Side-chain mutations in a minibinder against a DUF4123 domain-containing protein

The target, a DUF4123 domain-containing protein from Aquabacterium sp., had the sequence MDRYLEALERVRRTNPFAHLFALVDGLQHEAAFGQVLTAEQGVALFLGTPDEPLAHAGPWLIDVQAQHDLCSALADAELVAPVCSWLITAVPFPGLVQLLQNKLDMRLPDGKVALIRYHDPRVLRRLALTLRPDQRETFFEHIDEWHFMVDGQAFHVGRGQ

The starting binder, 70 residues long, had the sequence MEEFSFRVVKVTKPNDSFKLVELEDEKTGDTVYVLIDDDGNIIWIRSDNLSVRYLGYLLQRYIKPLLKDI

The two are predicted to dock like this:
């Protein structure tokens, strides 16, 4: 947790309304902790879709300030499992839910819709490495820093980088 | 009992970093497209007839070993 709180303090020097959020892979969380996340803990991003019964196993957004103990446990778990990533942004929680939901469904050139699995930090790392500069700007817009860990190695990306 | 059965129909490489895998649901005949990176991570999922969120669950939980060897 300390490194994410330090990153938040650094970002707040130029963006004082920035807050810290955790994006959790619900399936990885269930595998690591033996239980599912709840509506008291965060918002499942698959809510409001026909697949709402599977929402527990999809992406969840958590306000770190409201869920300090849970997020401290997530920070420990990510050292050994791809359970989460972390966002620093001034977008308020309800707006961030909508912004992230809009990133889940990508319209392909043939008009078909694909699910992009960016809530998996391994996928997020791949996107950060392979997106063209214009695609990176669009995908990461409104996010000051997005932190993730893969195989014990830490990364971050964002609009300001 | 196992109730999920997919087979690999076709694999193409749209570029050096990715494989595009065409799967068929053996029960329904429905086609699923999966973009996979060199490490076997599932980047995105597309289907004409099936829920992509449900497929994301299935592929991660039950079928990922099938995709590893391609």
């Amino acid at each position: 947790m300390d490194r994410y709180l330090e990153a938040l303090e650094r970002v707040r020097r130029t963006n004082p309304f920035a807050h810290l959020f955790a994006l959790v892979d619900g399936l990885q969380h269930e595998a690591a902790f033996g239980q599912v996340l709840t509506a008291e803990q965060g918002v499942a991003l698959f809510l409001g879709t026909p697949d709402e019964p599977l929402a527990h196993a999809g992406p969840w957004l958590i306000d770190v300030q409201a869920q300090h103990d849970l997020c401290s446990a997530l920070a420990d778990a990510e050292l050994v499992a791809p359970v989460c990533s972390w966002l620093i942004t001034a977008v308020p929680f309800p707006g961030l839910v909508q912004l992230l939901q809009n990133k889940l469904d990508m319209r392909l050139p043939d008009g078909k819709v694909a699910l992009i699995r960016y809530h998996d930090p391994r996928v997020l790392r791949r996107l950060a490495l392979t997106l063209r500069p214009d695609q990176r700007e669009t995908f990461f817009e409104h996010i000051d820093e997005w932190h993730f860990m893969v195989d014990g190695q830490a990364f971050h990306v964002g609009r300001g980088q | 009992m196992e109730e999920f059965s997919f087979r690999v129909v076709k694999v193409t490489k749209p570029n050096d970093s990715f494989k595009l895998v065409e799967l068929e649901d053996e029960k329904t005949g429905d086609t699923v497209y999966v973009l996979i990176d060199d490490d076997g991570n599932i980047i995105w999922i597309r289907s004409d007839n099936l829920s992509v969120r449900y497929l994301g669950y299935l592929l991660q939980r039950y079928i990922k070993p099938l995709l590893k060897d391609i």

The site centered on a target strand, where Leu115 and neighboring Arg117 formed backbone hydrogen bonds with the binder's fourth strand. On one side, a target helix presented Arg122, Val123 and Arg126. On the other, the binder's helix lay against target Leu27, Asp51 and Leu54. All structures and outcomes were computed by a predictive model, and no binding was measured. Each design was made from, and compared with, the best design so far.

Design 1 changed binder Tyr54, a helix residue resting against target Leu54, to Ala. Binding was expected to decrease. Ala54 only grazed the leucine, so a methyl group was probably too short to maintain this hydrophobic contact.

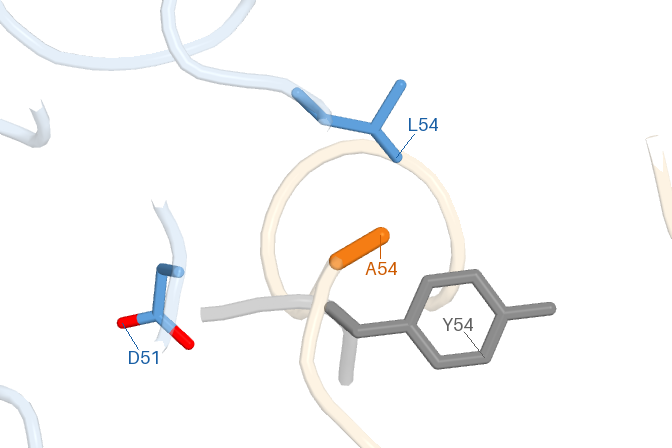
Tyr54 to Ala near target Asp51 and Leu54, with the old side chain in gray, the new one in orange and target residues in blue. These views use one predicted model apiece and draw its polar contacts as dashes; the text follows the consensus of the predictions, so the two can differ.

Design 2 combined Asp48 to Glu with Val52 to Ile. Asp48, in a loop, had formed a salt bridge with target Lys112, and the helical Val52 had touched target Leu115. Predicted affinity fell. Glu48 met Lys112 without the salt bridge, and Ile52 left Leu115, barely reaching target Asp51 and Asp105. Either loss could have been responsible.

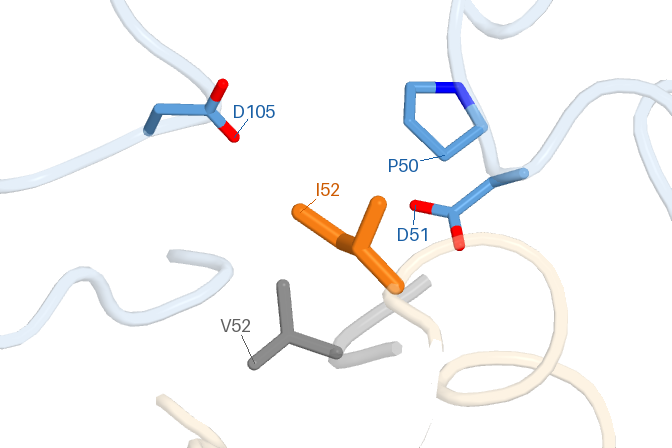
Val52 to Ile near target Pro50, Asp51 and Asp105, with the old binder superposed on the new pose.

Design 3 paired Trp44 to Tyr with Tyr54 to Gln. From the fourth strand, Trp44 had covered target Met106, Leu108, Ala114 and Ile116, while Tyr54 had contacted Leu54. The model suggested that this variant might well bind far less tightly. It could not place the binder reliably, so neither the new contacts nor each mutation's share could be established.

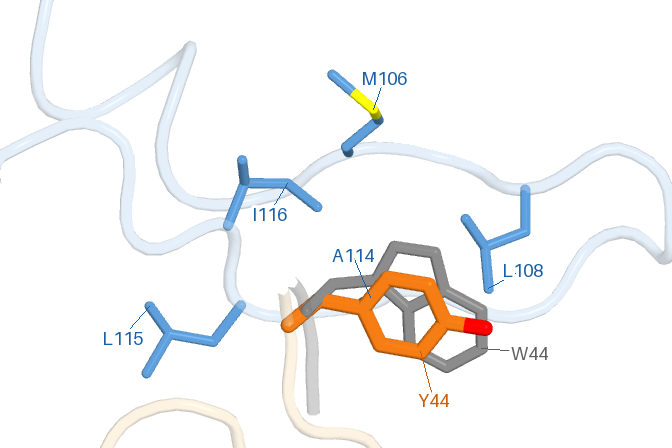
Trp44 to Tyr near target Met106, Leu108, Ala114, Leu115 and Ile116.

Design 4 changed Ser17, a loop residue with no stable target contact, to Ile. In a word, the prediction was better. Ile17 lay against target Arg126, and binder Asp38 gained a salt bridge to the same residue. Arginine offers a hydrocarbon stem as well as a charged tip, and engaging both may have helped. This became the best design so far.

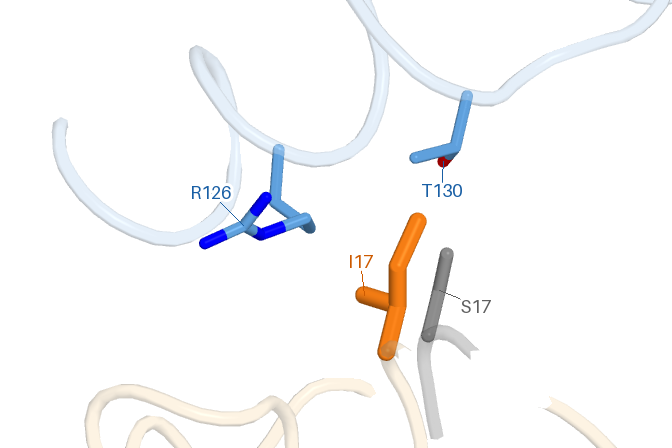
Ser17 to Ile near target Arg126 and Thr130.

Design 5 introduced Ile43 to Val and Tyr54 to Trp. Ile43, on the fourth strand, had touched target Val123 and Arg126 and formed a backbone hydrogen bond with Arg117. Tyr54 had rested on Leu54. The target was predicted to find this a looser partner. Trp54 still met Leu54, whereas Val43 lost Arg126, although the pair alone could not show which mutation was costly.

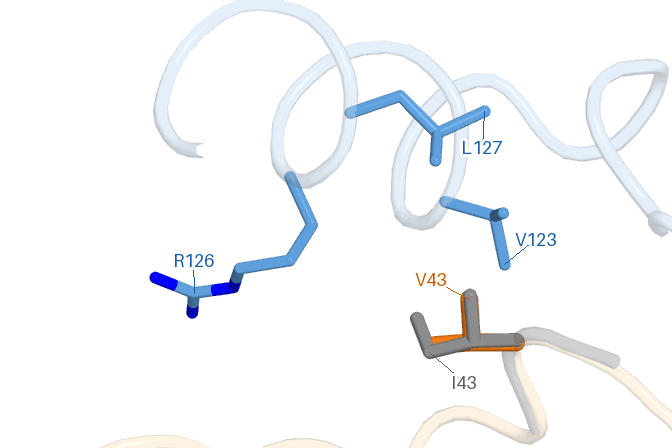
Ile43 to Val near target Val123, Arg126 and Leu127.

Design 6 changed Asn41, a loop residue that grazed target Arg122 and Val123, to Val. Modelled binding decreased. Val41 packed against Arg122, and contacts shifted elsewhere, with binder Arg46 leaving target Leu108. A polar side chain may have suited this loop, beside a charged residue, better than a hydrophobic one.

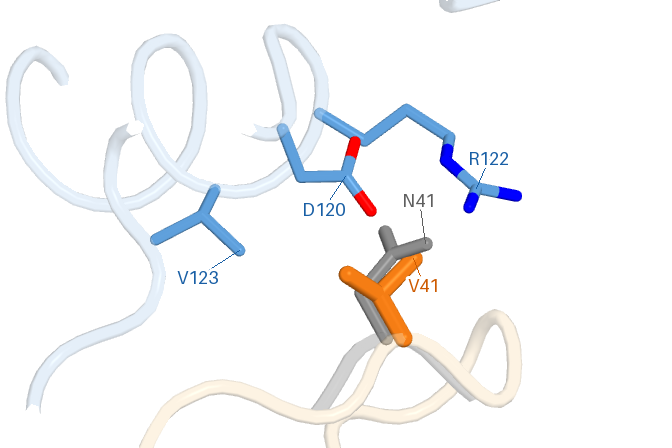
Asn41 to Val near target Asp120, Arg122 and Val123.

Design 7 tested Ile43 to Val alone, shortening the side chain that touched target Val123 and Arg126. Computed affinity dropped as a result. The backbone bond and the Val123 contact survived, but the Arg126 contact was lost, and binder Phe18 left target Thr130. Isoleucine's extra carbon probably helped fill the space against the target helix.

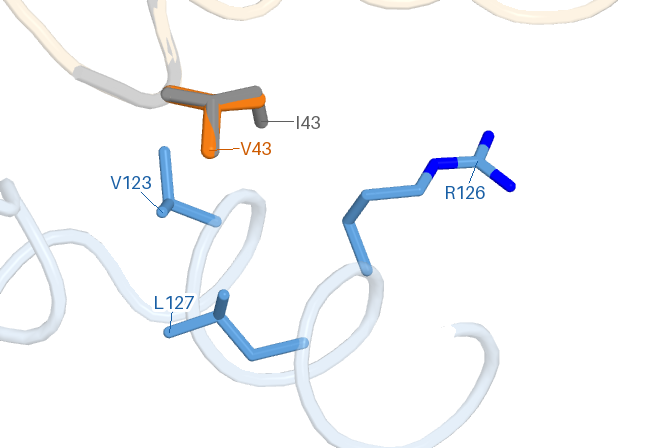
Ile43 to Val, as a single mutation, near target Val123, Arg126 and Leu127.

Design 8 changed Asn41, at the edge of target Arg122 and Val123, to Leu. This variant was predicted to bind much less tightly. Leu41 contacted Arg122 as valine had, while binder Trp44 lost target Met106. Both results suggested that hydrophobic residues here disturbed the wider fit.

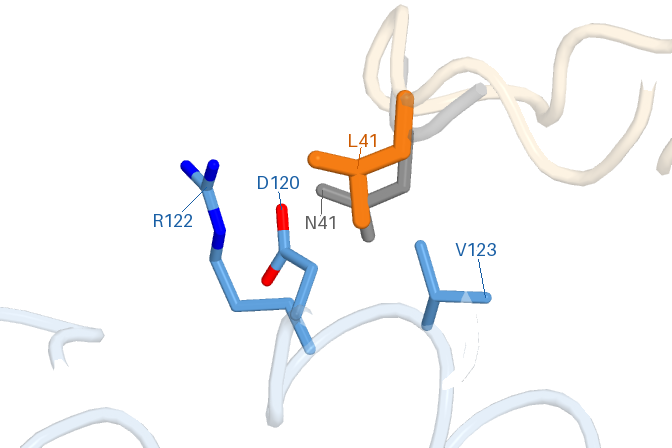
Asn41 to Leu near target Asp120, Arg122 and Val123.

Design 9 combined Asp37 to Ser with Ser51 to Gly. Asp37, on the third strand, had formed a salt bridge with target Arg126, and the helical Ser51 had hydrogen-bonded to target Asp51. The predicted outcome was far worse. Ser37 scarcely reached Arg126, Gly51 held no contact, and binder Ile17, Phe18 and Asp39 all lost Arg126. Disruption of this cluster was a plausible cause, but glycine, which tends to destabilize helices, could also have contributed.

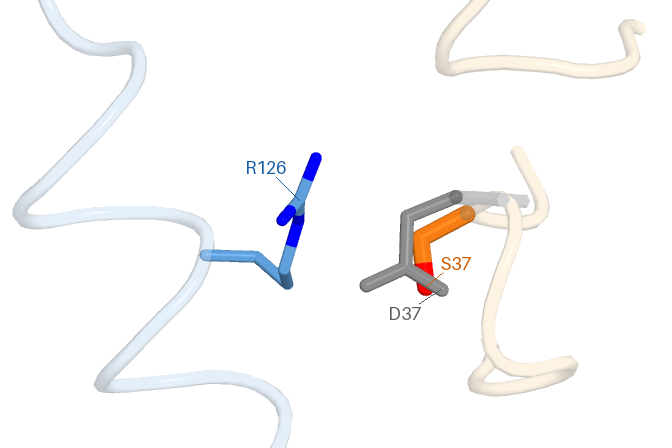
Asp37 to Ser near target Arg126.

Design 10 replaced Ile43, seated against target Val123 and Arg126, with Tyr. The modelled binder became a much looser partner. Tyr43 kept the old contacts, added target Ile116 and Leu127, and hydrogen-bonded to Thr130. However, binder Phe18 lost Thr130 and Trp44 lost Met106. The ring was probably too bulky, gaining contacts at its neighbors' expense.

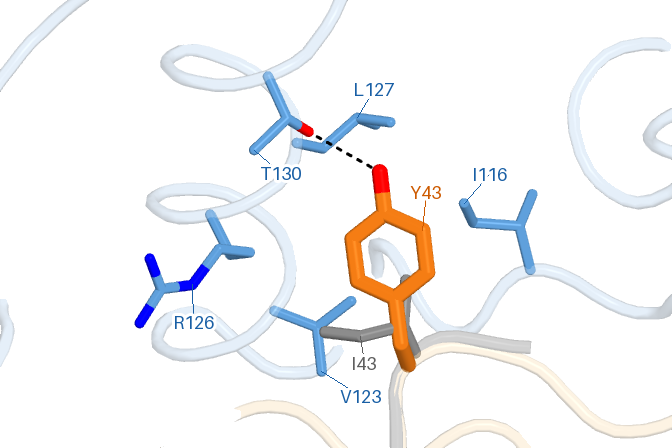
Ile43 to Tyr near target Ile116, Val123, Arg126, Leu127 and Thr130.

Design 11 changed Arg61 to Glu. This helix residue had touched target Leu27 at the start but had no stable contact in the best design so far. Binding was expected to increase. Glu61 also made no lasting contact. Elsewhere, binder Arg53 gained a salt bridge to target Asp51, and binder Arg46 moved from Leu108 and Asp110 toward Val113 and the like-charged Lys112. These mixed shifts did not clearly explain the gain. Glu61 was carried forward alongside Ile17.

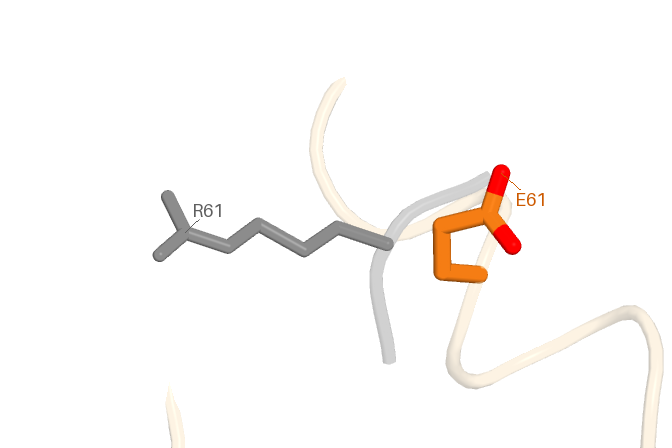
Arg61 to Glu, with the old binder superposed on the new pose and no target residue near enough to draw.

Design 12 paired Arg46 to Tyr with Gly56 to Ala. Arg46, on the fourth strand, had lain against target Lys112, Val113 and Ala114, close to the lysine's positive charge. Gly56, in the helix, had no stable contact. Predicted affinity rose. Tyr46 kept all three contacts and hydrogen-bonded to Lys112, while Ala56 stayed clear of the target. Relief of charge repulsion and a steadier helix were both plausible reasons, and they could not be separated. Both mutations were retained.

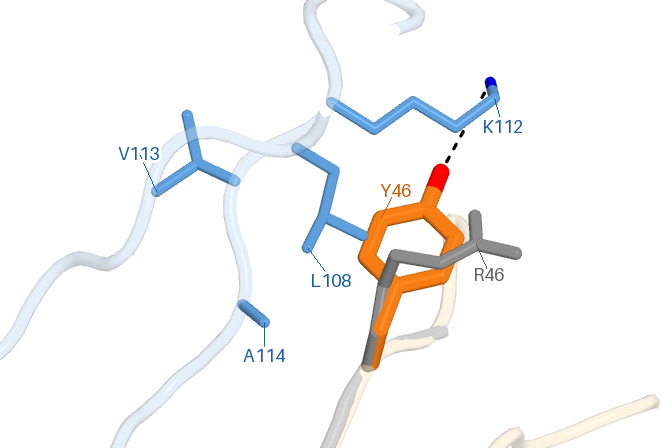
Arg46 to Tyr near target Leu108, Lys112, Val113 and Ala114.

Design 13 changed Leu66, a helix residue with no stable target contact, to Tyr. The model suggested about equally tight binding. Tyr66 also stayed off the interface, and binder Glu61 approached the like-charged target Asp120 at no evident cost. The mutation was not kept.

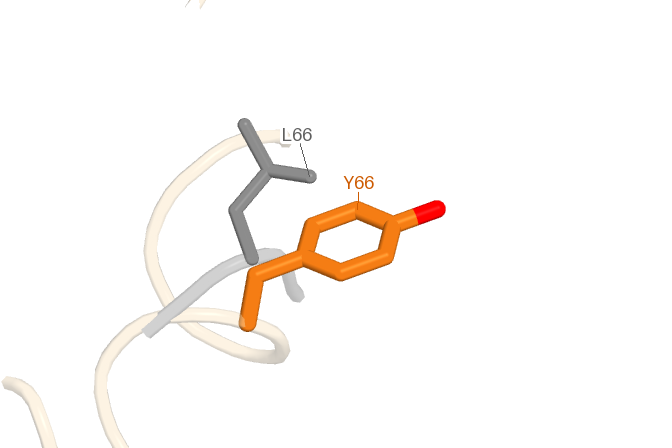
Leu66 to Tyr, with no target residue near enough to draw.

Design 14 changed Lys27, in a binder loop away from the target, to Asp. The predicted effect was neutral. Asp27 made no contact either, so the reversed charge was probably too distant to matter. Lys27 was retained.

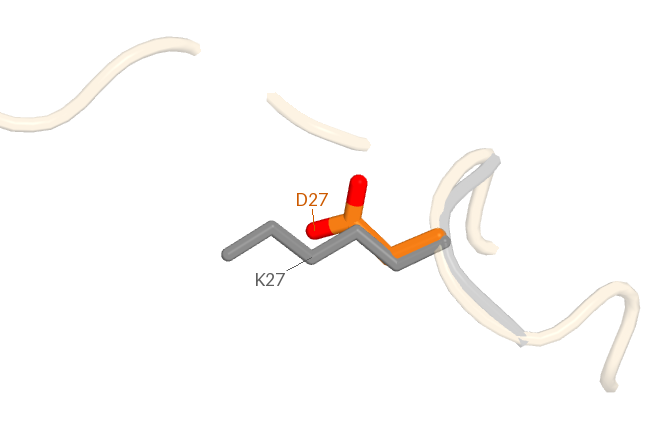
Lys27 to Asp, with no target residue near enough to draw.

Design 15 changed Trp44, which covered target Met106, Leu108, Ala114 and Ile116, to Ile. The target was expected to find this an essentially unchanged partner. Of the four, Ile44 touched only Met106, and binder Ile42 lost its packing against Arg117. The contacts did not explain this tolerance, though isoleucine's preference for strands may have compensated. Trp44 stayed.

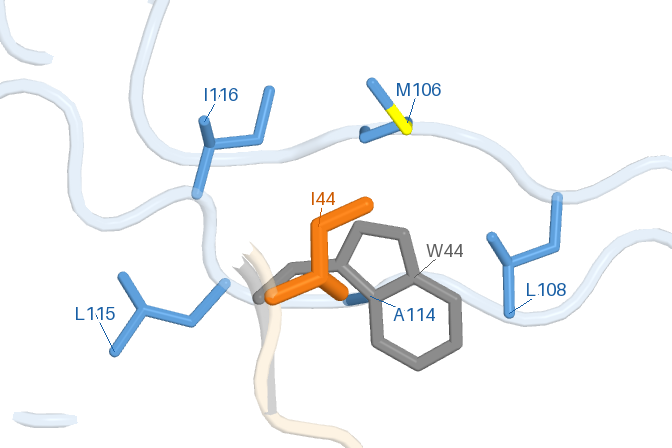
Trp44 to Ile near target Met106, Leu108, Ala114, Leu115 and Ile116.

Design 16 changed Tyr54 to Asn. By then the tyrosine touched target Asp51, Pro53 and Leu54 and hydrogen-bonded to the Pro50 backbone. Binding was predicted to stay about level. Asn54 kept only Leu54, while binder Leu50 gained target Pro50. Together with the alanine result, this suggested that reaching Leu54 mattered more than having a ring. Tyr54 was kept.

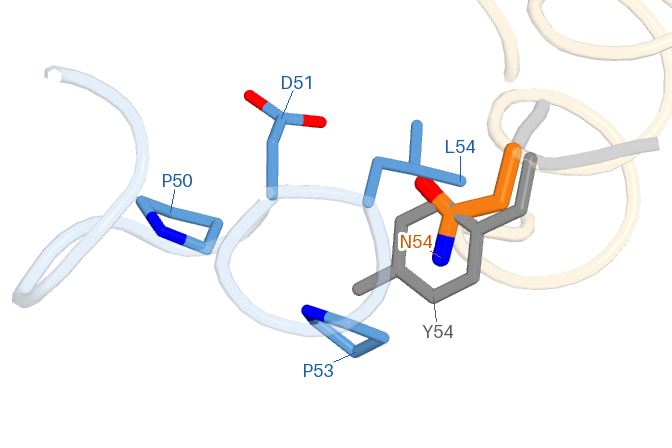
Tyr54 to Asn near target Pro50, Asp51, Pro53 and Leu54.

The best design overall was design 12, carrying Ser17 to Ile, Arg46 to Tyr, Gly56 to Ala and Arg61 to Glu. It was predicted to bind far better than the start, with a confidently modelled interface. Its sequence was MEEFSFRVVKVTKPNDIFKLVELEDEKTGDTVYVLIDDDGNIIWIYSDNLSVRYLAYLLQEYIKPLLKDI

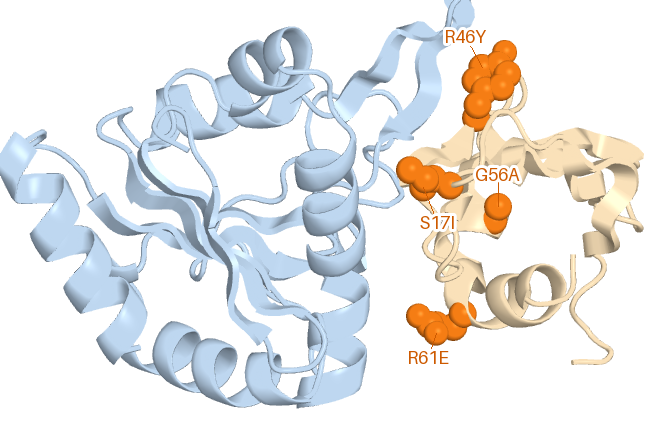
The final complex, with the target in pale blue, the binder in pale orange and the mutated side chains as orange spheres.

The predictions favored a binder whose residues 42, 43 and 45 formed backbone bonds with target Arg117 and Leu115. Position 43 needed a medium-sized hydrophobic side chain, with Ile preferred to the smaller Val and the larger Tyr. Target Arg126 was best surrounded by binder Asp37, Asp38 and Asp39, with Phe18 alongside. Ile17 helped, although its own contact did not persist in the final model. Binder position 44 accepted Trp or Ile against target Met106, and position 54 accepted Tyr or Asn against target Leu54. Near target Lys112, the favored design held Asp48 and an uncharged Tyr46, the latter tested only with Ala56. Its helix carried Glu61 and placed Tyr57 across target Leu27, Phe46 and Leu115, a position that was never varied.

The predictions argued against Val or Leu at binder position 41, Ala at 54, and the joint removal of Asp37 and Ser51. The pairs Glu48 with Ile52 and Tyr44 with Gln54 were also disfavored. Extra contacts did not by themselves improve predicted binding, particularly when neighboring residues lost theirs.